# Side-chain swaps in a nanobody against a cupredoxin domain-containing protein

The surface covered by the binder comprised two strand segments and their adjoining loops on a cupredoxin domain-containing protein from Lactobacillaceae. It presented hydrophobic side chains, acidic groups and accessible backbone to a 120-residue nanobody.

Target sequence: MKLSALFHKTPKATIKDGQQTAHITVGEKGYEPATIELTANTSIKLVFNRTNDSMCMARVQGEHPAFDVELPLNQDVVVTLDGLTPGTYQYHCGMNMFHGQLVVK

Starting binder: QVQLVESGGGLVQAGGSLRLSCAASGSIFSISVMGWYRQAPGKQREVVATSFTGGRTYYADSVKGRFTISRDNDKNTVDLQMNNLKPEDTADYYCRADIVLSPVEYRAYWGQGTQVTVSS

The predicted pose of the binder on its target:
């Protein structure tokens, strides 16, 4: 374990005009950041940018909330969802090999 | 803009069947995910069934084997066939869809709901 990892804060979504936005790079090692803190009961905008040409990364899928989104290479794709109640919510690539999570407080 | 409208709710006796339908209209490039949720009085909204891109489906354990979700991408509709209904299926039923507004913009929408009441 690297010492720098012991002090890392979970990145938090930016809130503007009552909407929170999180930017996620879909890269060689998965989702960056892989965990994002969100504010409960506020509309959510997820902005994915895929730099990894793997077929697994061509889609990002969530079960709760449900979404299934195609990601072209090197293109911002915006996914706007309802606000969520407090909890931890999972999403993954199309082959369910890479995972990310939304920590809602 | 985009609107989801549910229909087909009503009163039915236990053991009966209903078919719910949801139609999406407005400025739609395509529809990614469509599904049905329900909310009984005093309870949180729960997923009932989901139809994903490519034909994969999900069903809540409580409805597996009794409910069937189907979609028609030409008509932008999703239906829920509900068989062998039970009093505990009584709820407001809501359509939800993840709408593709453009190849780079997806947005979730909800319908206003349709009431299903199952009497014993």
């Amino acid at each position: 374990m690297k010492l720098s990892a012991l002090f890392h804060k979970t990145p938090k979504a930016t809130i503007k005009d009552g909407q929170q936005t999180a930017h996620i790079t879909v890269g060689e090692k998965g989702y960056e950041p892989a965990t994002i803190e969100l504010t409960a009961n506020t509309s959510i905008k997820l902005v994915f940018n895929r730099t990894n040409d793997s077929m697994c990364m061509a889609r990002v899928q969530g079960e709760h909330p449900a979404f299934d989104v195609e990601l072209p290479l090197n293109q911002d794709v915006v996914v706007t969802l309802d606000g969520l109640t407090p909890g931890t919510y999972q999403y993954h690539c199309g082959m369910n090999m890479f995972h990310g999570q939304l920590v809602v407080k | 803009q985009v609107q989801l409208v549910e229909s087909g709710g009503g009163l039915v006796q236990a053991g009966g069947s209903l078919r719910l339908s949801c139609a999406a209209s407005g400025s739609i490039f395509s529809i990614s995910v469509m599904g049905w949720y329900r909310q009984a009085p005093g309870k949180q909204r729960e997923v009932v069934a989901t139809s994903f891109t490519g034909g994969r489906t999900y069903y809540a354990d409580s409805v597996k084997g009794r409910f069937t979700i189907s979609r028609d991408n030409d008509k932008n509709t999703v239906d829920l066939q509900m068989n062998n209904l039970k009093p505990e299926d009584t709820a407001d039923y809501y359509c939800r869809a993840d709408i593709v507004l453009s190849p780079v913009e997806y947005r979730a929408y909800w319908g206003q709901g349709t009431q299903v009441t199952v009497s014993s």

All structures and binding outcomes were computed, and none was measured. Residues are numbered sequentially along each chain, without an antibody numbering scheme. Each trial altered the working design, meaning the best binder up to that point.

## Trial 1: lysine in place of Tyr58, tyrosine in place of Arg96

Tyr58 in CDR2 had no stable contact, while Arg96 in CDR3 hydrogen-bonded to the backbone of target Ala66. Carrying both swaps, the binder was predicted to attach more firmly and became the working design.

Lys58 took over from binder Arg56 in a salt bridge with target Glu63. Tyr96 kept the backbone bond and lay against target Pro65 and Ala66. Other contacts also shifted, and neither swap could be credited alone.

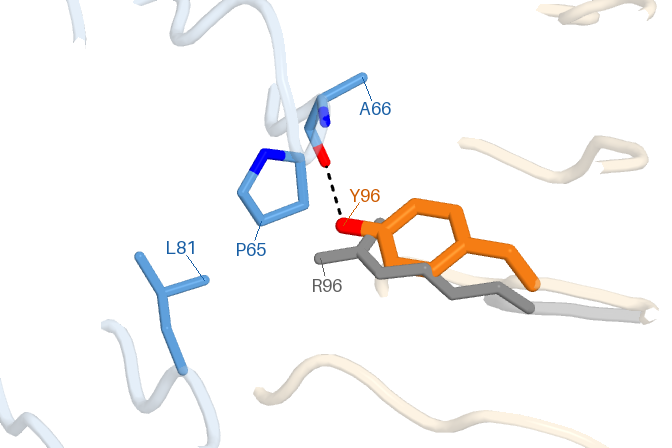
Tyrosine in place of Arg96 near target Pro65, Ala66 and Leu81, with the old side chain gray, the new one orange and target residues blue. Dashes in these pictures mark polar contacts in a single prediction; the text counts only contacts that most of the models share.

## Trial 2: tryptophan in place of Tyr96, proline in place of Val104

Tyr96 touched target Pro65 and Ala66, while Val104 in CDR3 touched target Gln75 and paired its backbone with target Val78. The swaps severely hurt predicted binding and were discarded. No reliable binding arrangement emerged. Proline lacks an amide hydrogen and may have disrupted backbone pairing, or tryptophan may have been too bulky.

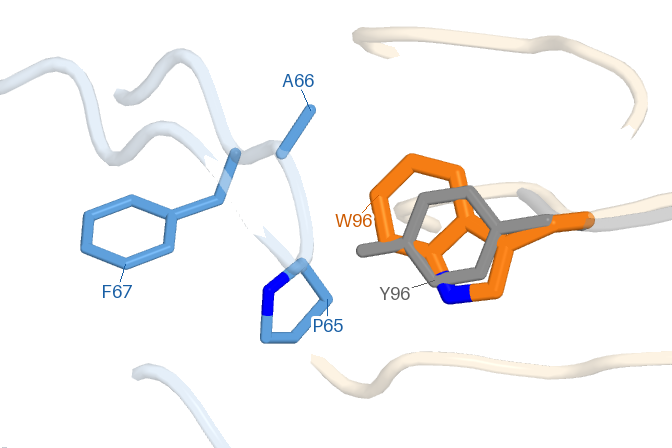
Tryptophan in place of Tyr96, overlaid on the earlier design's pose, near target Pro65, Ala66 and Phe67.

## Trial 3: histidine in place of Tyr96

Tyr96 rested against target Pro65 and Ala66, hydrogen-bonding to the latter. With histidine introduced, modelled binding held about steady, and tyrosine stayed. His96 retained only the contact with target Pro65, suggesting that tyrosine's other interactions added little.

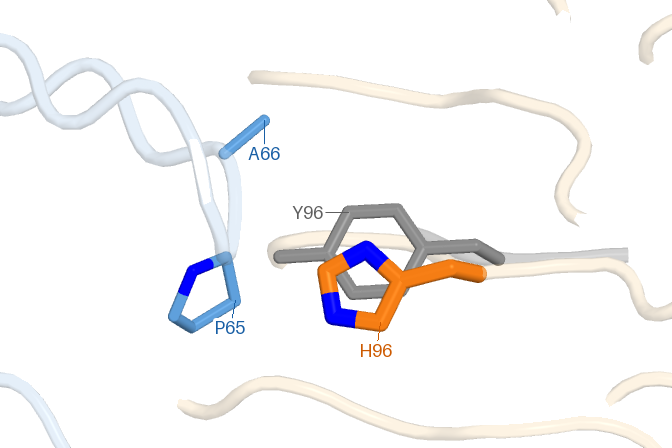
Histidine in place of Tyr96 near target Pro65 and Ala66.

## Trial 4: histidine in place of Lys58

Lys58 formed a salt bridge with target Glu63. After the swap, computed binding moved neither clearly up nor down, and lysine stayed. His58 had no lasting contact, so the bridge appeared dispensable.

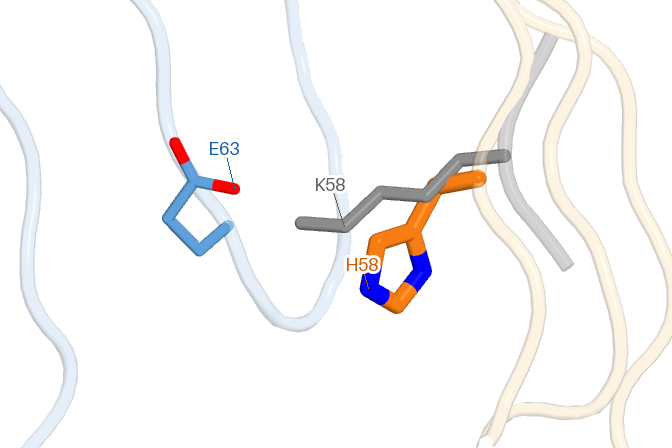
Histidine in place of Lys58 near target Glu63.

## Trial 5: leucine in place of Asp98

Asp98 in CDR3 touched target Phe67 and hydrogen-bonded to the backbone of target Asp68. Leucine was predicted to make the nanobody bind better and entered the working design.

Leu98 kept the ring contact without the hydrogen bond. Binder Ala108 and Trp110 settled against target Leu81 and Asp82, respectively, while binder Arg107 lost a salt bridge to that aspartate. A nonpolar side chain probably suited this hydrophobic patch better than a carboxylate, which is costly to remove from water.

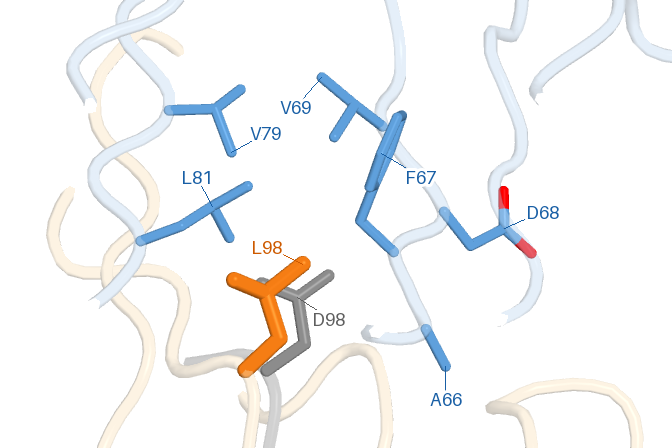
Leucine in place of Asp98 near target Phe67, Val69, Val79 and Leu81.

## Trial 6: glutamate in place of Tyr106

Tyr106 in CDR3 covered target Val69, Val77 and Val79 and hydrogen-bonded to the backbone of target Glu70. Carrying glutamate, the binder was predicted to attach far less firmly and was set aside.

Backbone pairing with target Val78 and Thr80 survived, but of the side-chain contacts only that with target Val69 remained. The likely cause was the exchange of a broad ring for a charge amid valines.

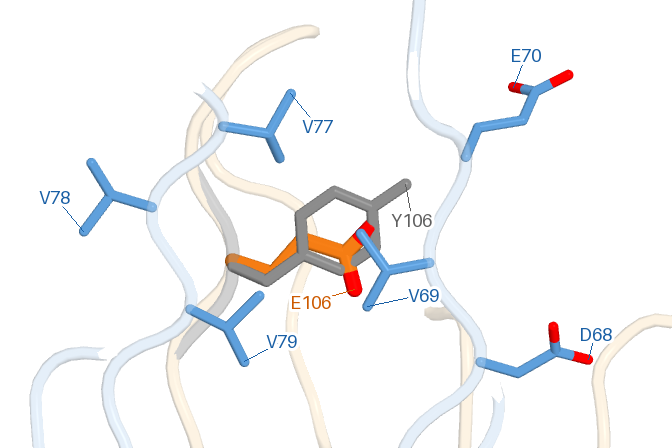
Glutamate in place of Tyr106 near target Val69, Glu70, Val77 and Val79.

## Trial 7: isoleucine in place of Leu98

Leu98 leaned on target Phe67. Isoleucine neither helped nor hurt predicted binding appreciably, and leucine stayed. The contact persisted, suggesting that branching mattered little at this size and hydrophobicity.

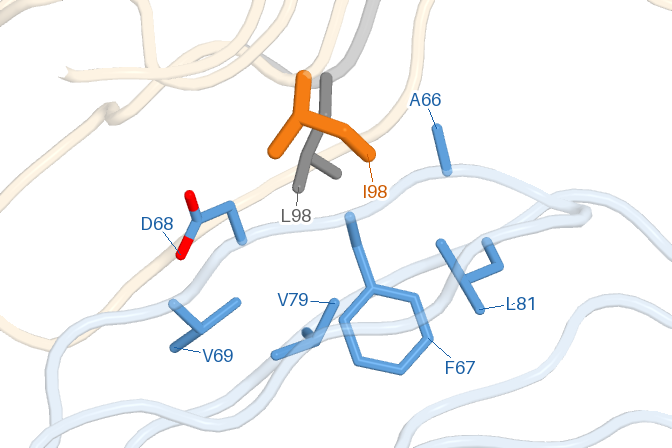
Isoleucine in place of Leu98 near target Phe67, Val69, Val79 and Leu81.

## Trial 8: serine in place of Val104, glutamine in place of Arg107

Val104 touched target Gln75 and Val77, and Arg107 in CDR3 touched target Thr80. Introducing both swaps left modelled binding about level, and neither was kept. Ser104 retained only its backbone bond to target Val78, while Gln107 still met target Thr80. Binder Lys58 lost its salt bridge, again at little apparent cost.

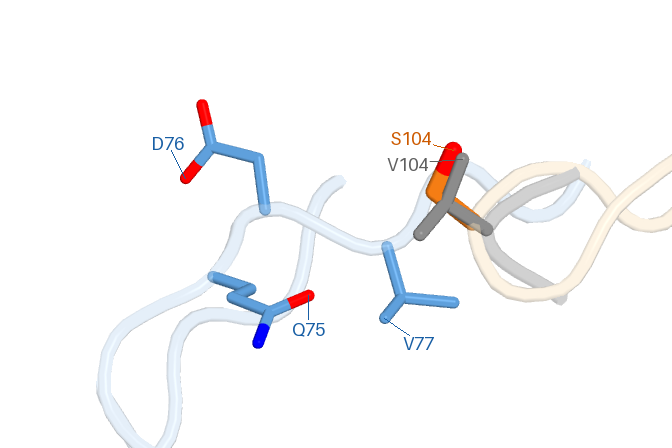
Serine in place of Val104 near target Gln75, Asp76 and Val77.

## Trial 9: serine in place of Arg107

Arg107 lay against target Thr80. With serine, computed binding hardly moved relative to the working design, which was retained. Ser107 only grazed the threonine, so that packing probably contributed little.

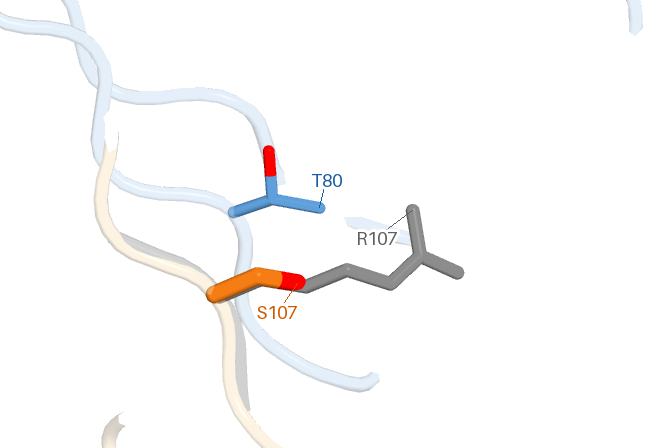
Serine in place of Arg107 near target Thr80.

## Trial 10: histidine in place of Tyr96, alanine in place of Leu98

Tyr96 contacted target Pro65 and Ala66, and Leu98 contacted target Phe67. Together the swaps were predicted to make the nanobody bind much worse, and both were dropped.

His96 lost target Ala66, while Ala98 still reached target Phe67. Histidine had been tolerated earlier, pointing to lost hydrophobic bulk at position 98. That earlier design carried Asp98, however, so a joint effect remained possible.

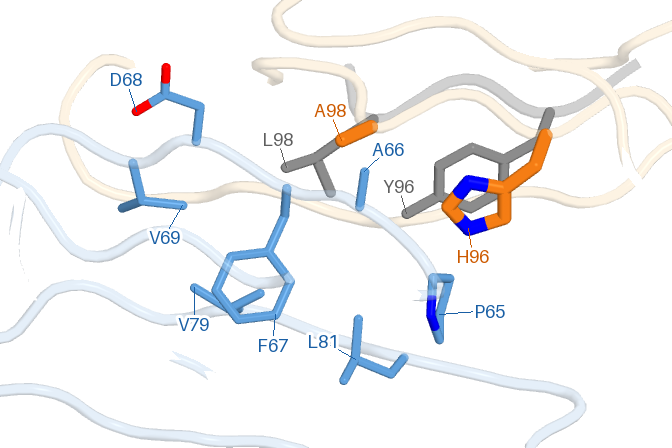
Alanine in place of Leu98 and histidine in place of Tyr96 near target Pro65, Ala66 and Phe67.

## Trial 11: lysine in place of Arg107

Arg107 rested on target Thr80. Carrying lysine, the binder was expected to attach about as firmly, and arginine stayed. Lys107 preserved both contact and charge, consistent with a conservative swap.

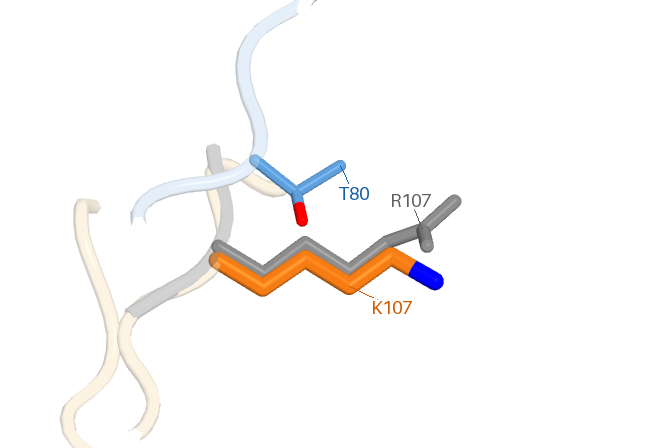
Lysine in place of Arg107 near target Thr80.

## Trial 12: tyrosine in place of Val33

Val33 in CDR1 touched target Phe67. Tyrosine greatly hurt predicted binding and was rejected. Tyr33 met target Ala66 instead, and binder Trp110 lost its packing against target Asp82. The large ring probably could not fit where valine had sat.

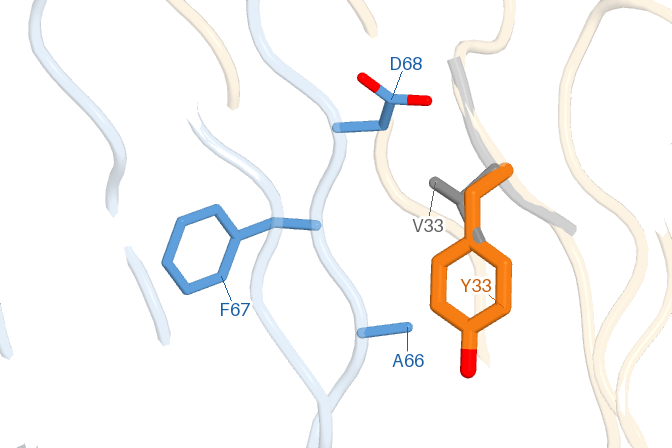
Tyrosine in place of Val33 near target Ala66, Phe67 and Asp68.

## Trial 13: threonine in place of Glu105

Glu105 in CDR3 only brushed target Val78. With threonine introduced, modelled binding was essentially steady, and glutamate stayed. Thr105 made equally marginal contact, which probably explained the tolerance.

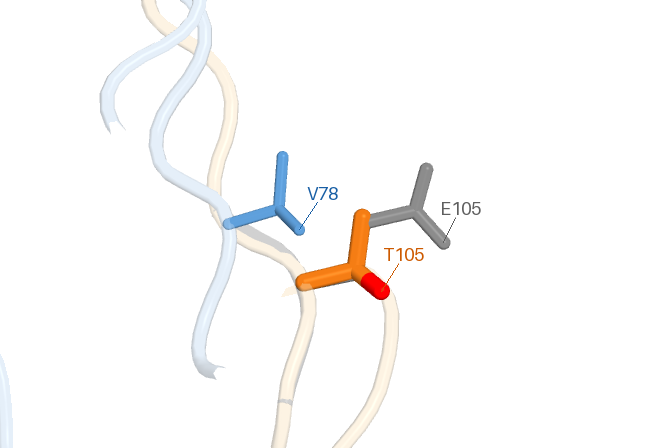
Threonine in place of Glu105 near target Val78.

## Trial 14: serine in place of Val104

Val104 sat against target Gln75 and Val77. After this swap alone, computed binding showed no clear shift, and valine stayed. Ser104 lost both contacts but remained paired with target Val78, suggesting that backbone mattered more here than side chain.

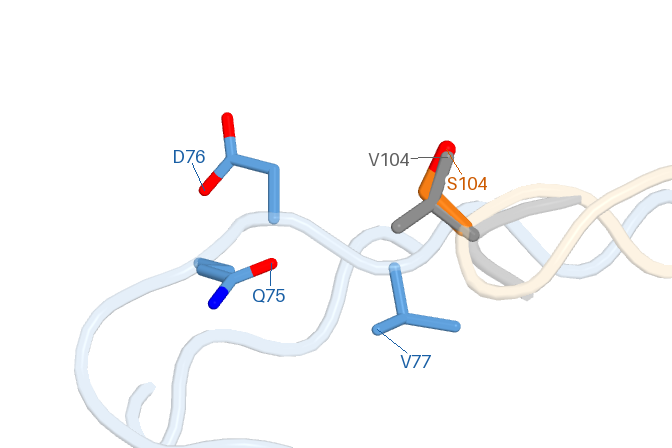
Serine in place of Val104 near target Gln75, Asp76 and Val77.

## Trial 15: proline in place of Leu98

Leu98 abutted target Phe67. Proline was predicted to make the nanobody bind far worse and was discarded. Pro98 still touched the ring, and although binder Trp110 lost its packing against target Asp82, the contacts did not fully explain the drop. Proline may have strained the backbone or filled the space poorly.

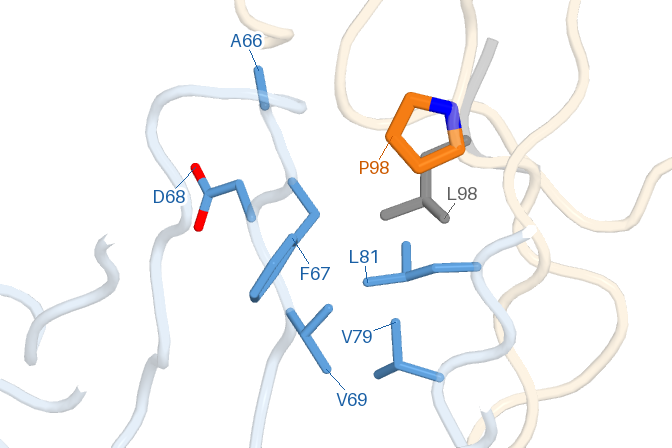
Proline in place of Leu98 near target Phe67, Val69, Val79 and Leu81.

## Trial 16: leucine in place of Ser32, phenylalanine in place of Tyr106

Ser32 in CDR1 and Tyr106 hydrogen-bonded to the target backbone at Asp68 and Glu70, respectively. Carrying both swaps, the binder was predicted to attach less firmly and was not kept.

Both bonds disappeared with the hydroxyl groups. Leu32 scarcely reached the target, and Phe106 kept target Val69 and Val77 but lost Val79. Either swap could have been responsible.

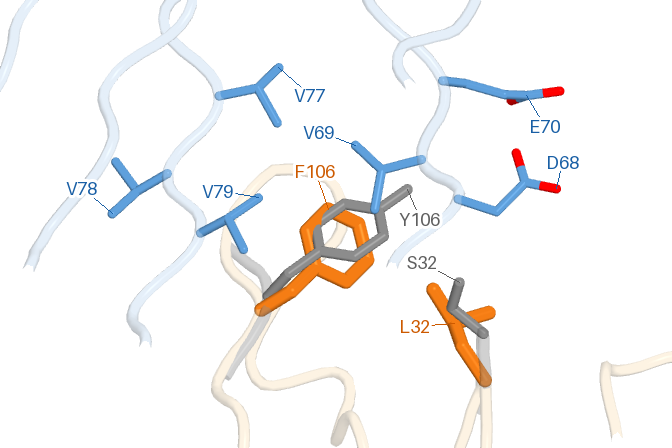
Phenylalanine in place of Tyr106 and leucine in place of Ser32 near target Asp68, Val69, Glu70 and Val79.

## Trial 17: glutamate in place of Arg107

Arg107 contacted target Thr80. Reversing its charge neither helped nor hurt predicted binding noticeably, and arginine stayed. Glu107 made the same contact, implying that a positive charge was unnecessary here.

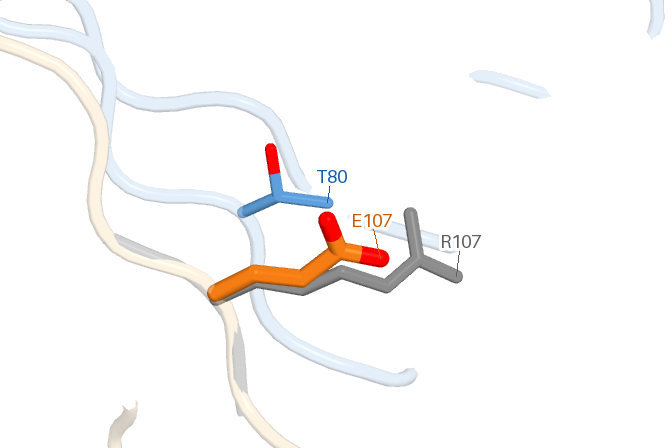
Glutamate in place of Arg107 near target Thr80.

## Trial 18: glutamine in place of Pro103

Pro103 in CDR3 made glancing contact with target Val77. Introducing glutamine gave similar modelled binding, and proline stayed. Gln103 merely skimmed target Pro72 and Val77, consistent with a peripheral position.

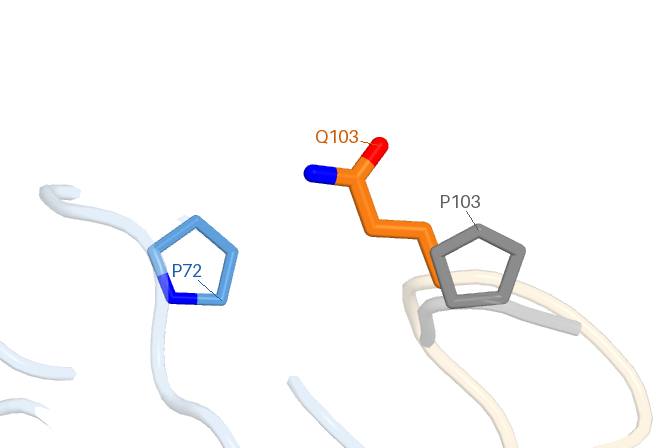
Glutamine in place of Pro103 near target Pro72.

## Trial 19: arginine in place of Tyr96

Tyr96 touched target Pro65 and Ala66 and bonded to the latter's backbone. With the original arginine restored, computed binding moved upward, and the swap was kept.

Arg96 held the backbone bond and added a salt bridge to target Asp82, while binder Val33 and Phe52 gained contacts with target Asp68 and Glu63, respectively. The bridge, which neither tyrosine nor histidine had made, plausibly explained the gain. It was absent at the start, perhaps because binder Asp98 then competed for the arginine.

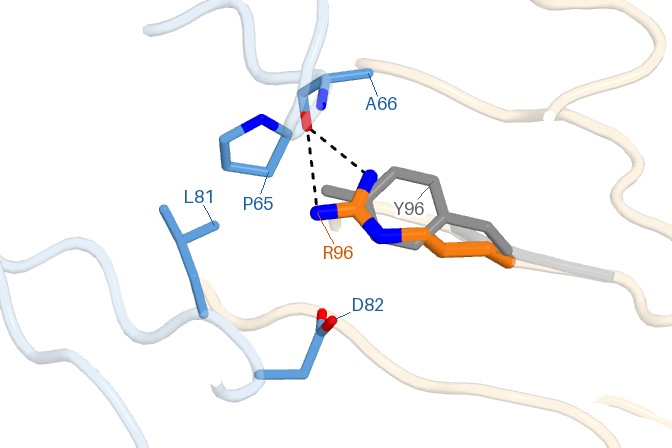
Arginine in place of Tyr96 near target Pro65, Ala66, Leu81 and Asp82.

## The resulting design: lysine in place of Tyr58, leucine in place of Asp98

The best design came from trial 19 and was predicted to bind far better than the starting nanobody, despite only two net swaps.

Final binder: QVQLVESGGGLVQAGGSLRLSCAASGSIFSISVMGWYRQAPGKQREVVATSFTGGRTKYADSVKGRFTISRDNDKNTVDLQMNNLKPEDTADYYCRALIVLSPVEYRAYWGQGTQVTVSS

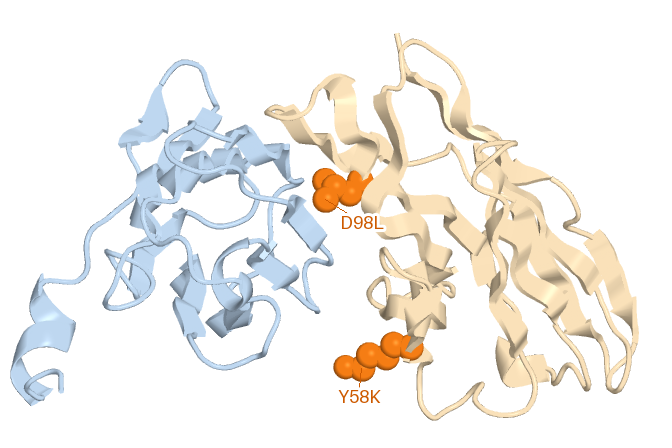
The whole final complex, with the target pale blue, the binder pale orange and side chains that differ from the start as orange spheres.

## What the target wants from a binder

The predictions favored a CDR3 that paired its backbone at positions 104, 106 and 108 with target Val78 and Thr80 and covered the adjacent hydrophobic surface. That meant tyrosine at binder position 106 over the target's valines, leucine or isoleucine at 98 against target Phe67, and a compact valine at 33. Alongside Leu98, arginine was preferred at 96, where it reached target Asp82. Binder Ser32 and Lys58 supplied polar contacts, although serine was never tested alone and histidine served about as well as lysine.

Binder positions 103, 104, 105 and 107 tolerated the polar swaps tried. The predictions argued against acidic residues at 98 or 106, proline at 98 and a bulky ring at 33. Less certainly, because they came in pairs, they disfavored alanine at 98, tryptophan at 96, proline at 104 and loss of the hydroxyl groups at 32 and 106.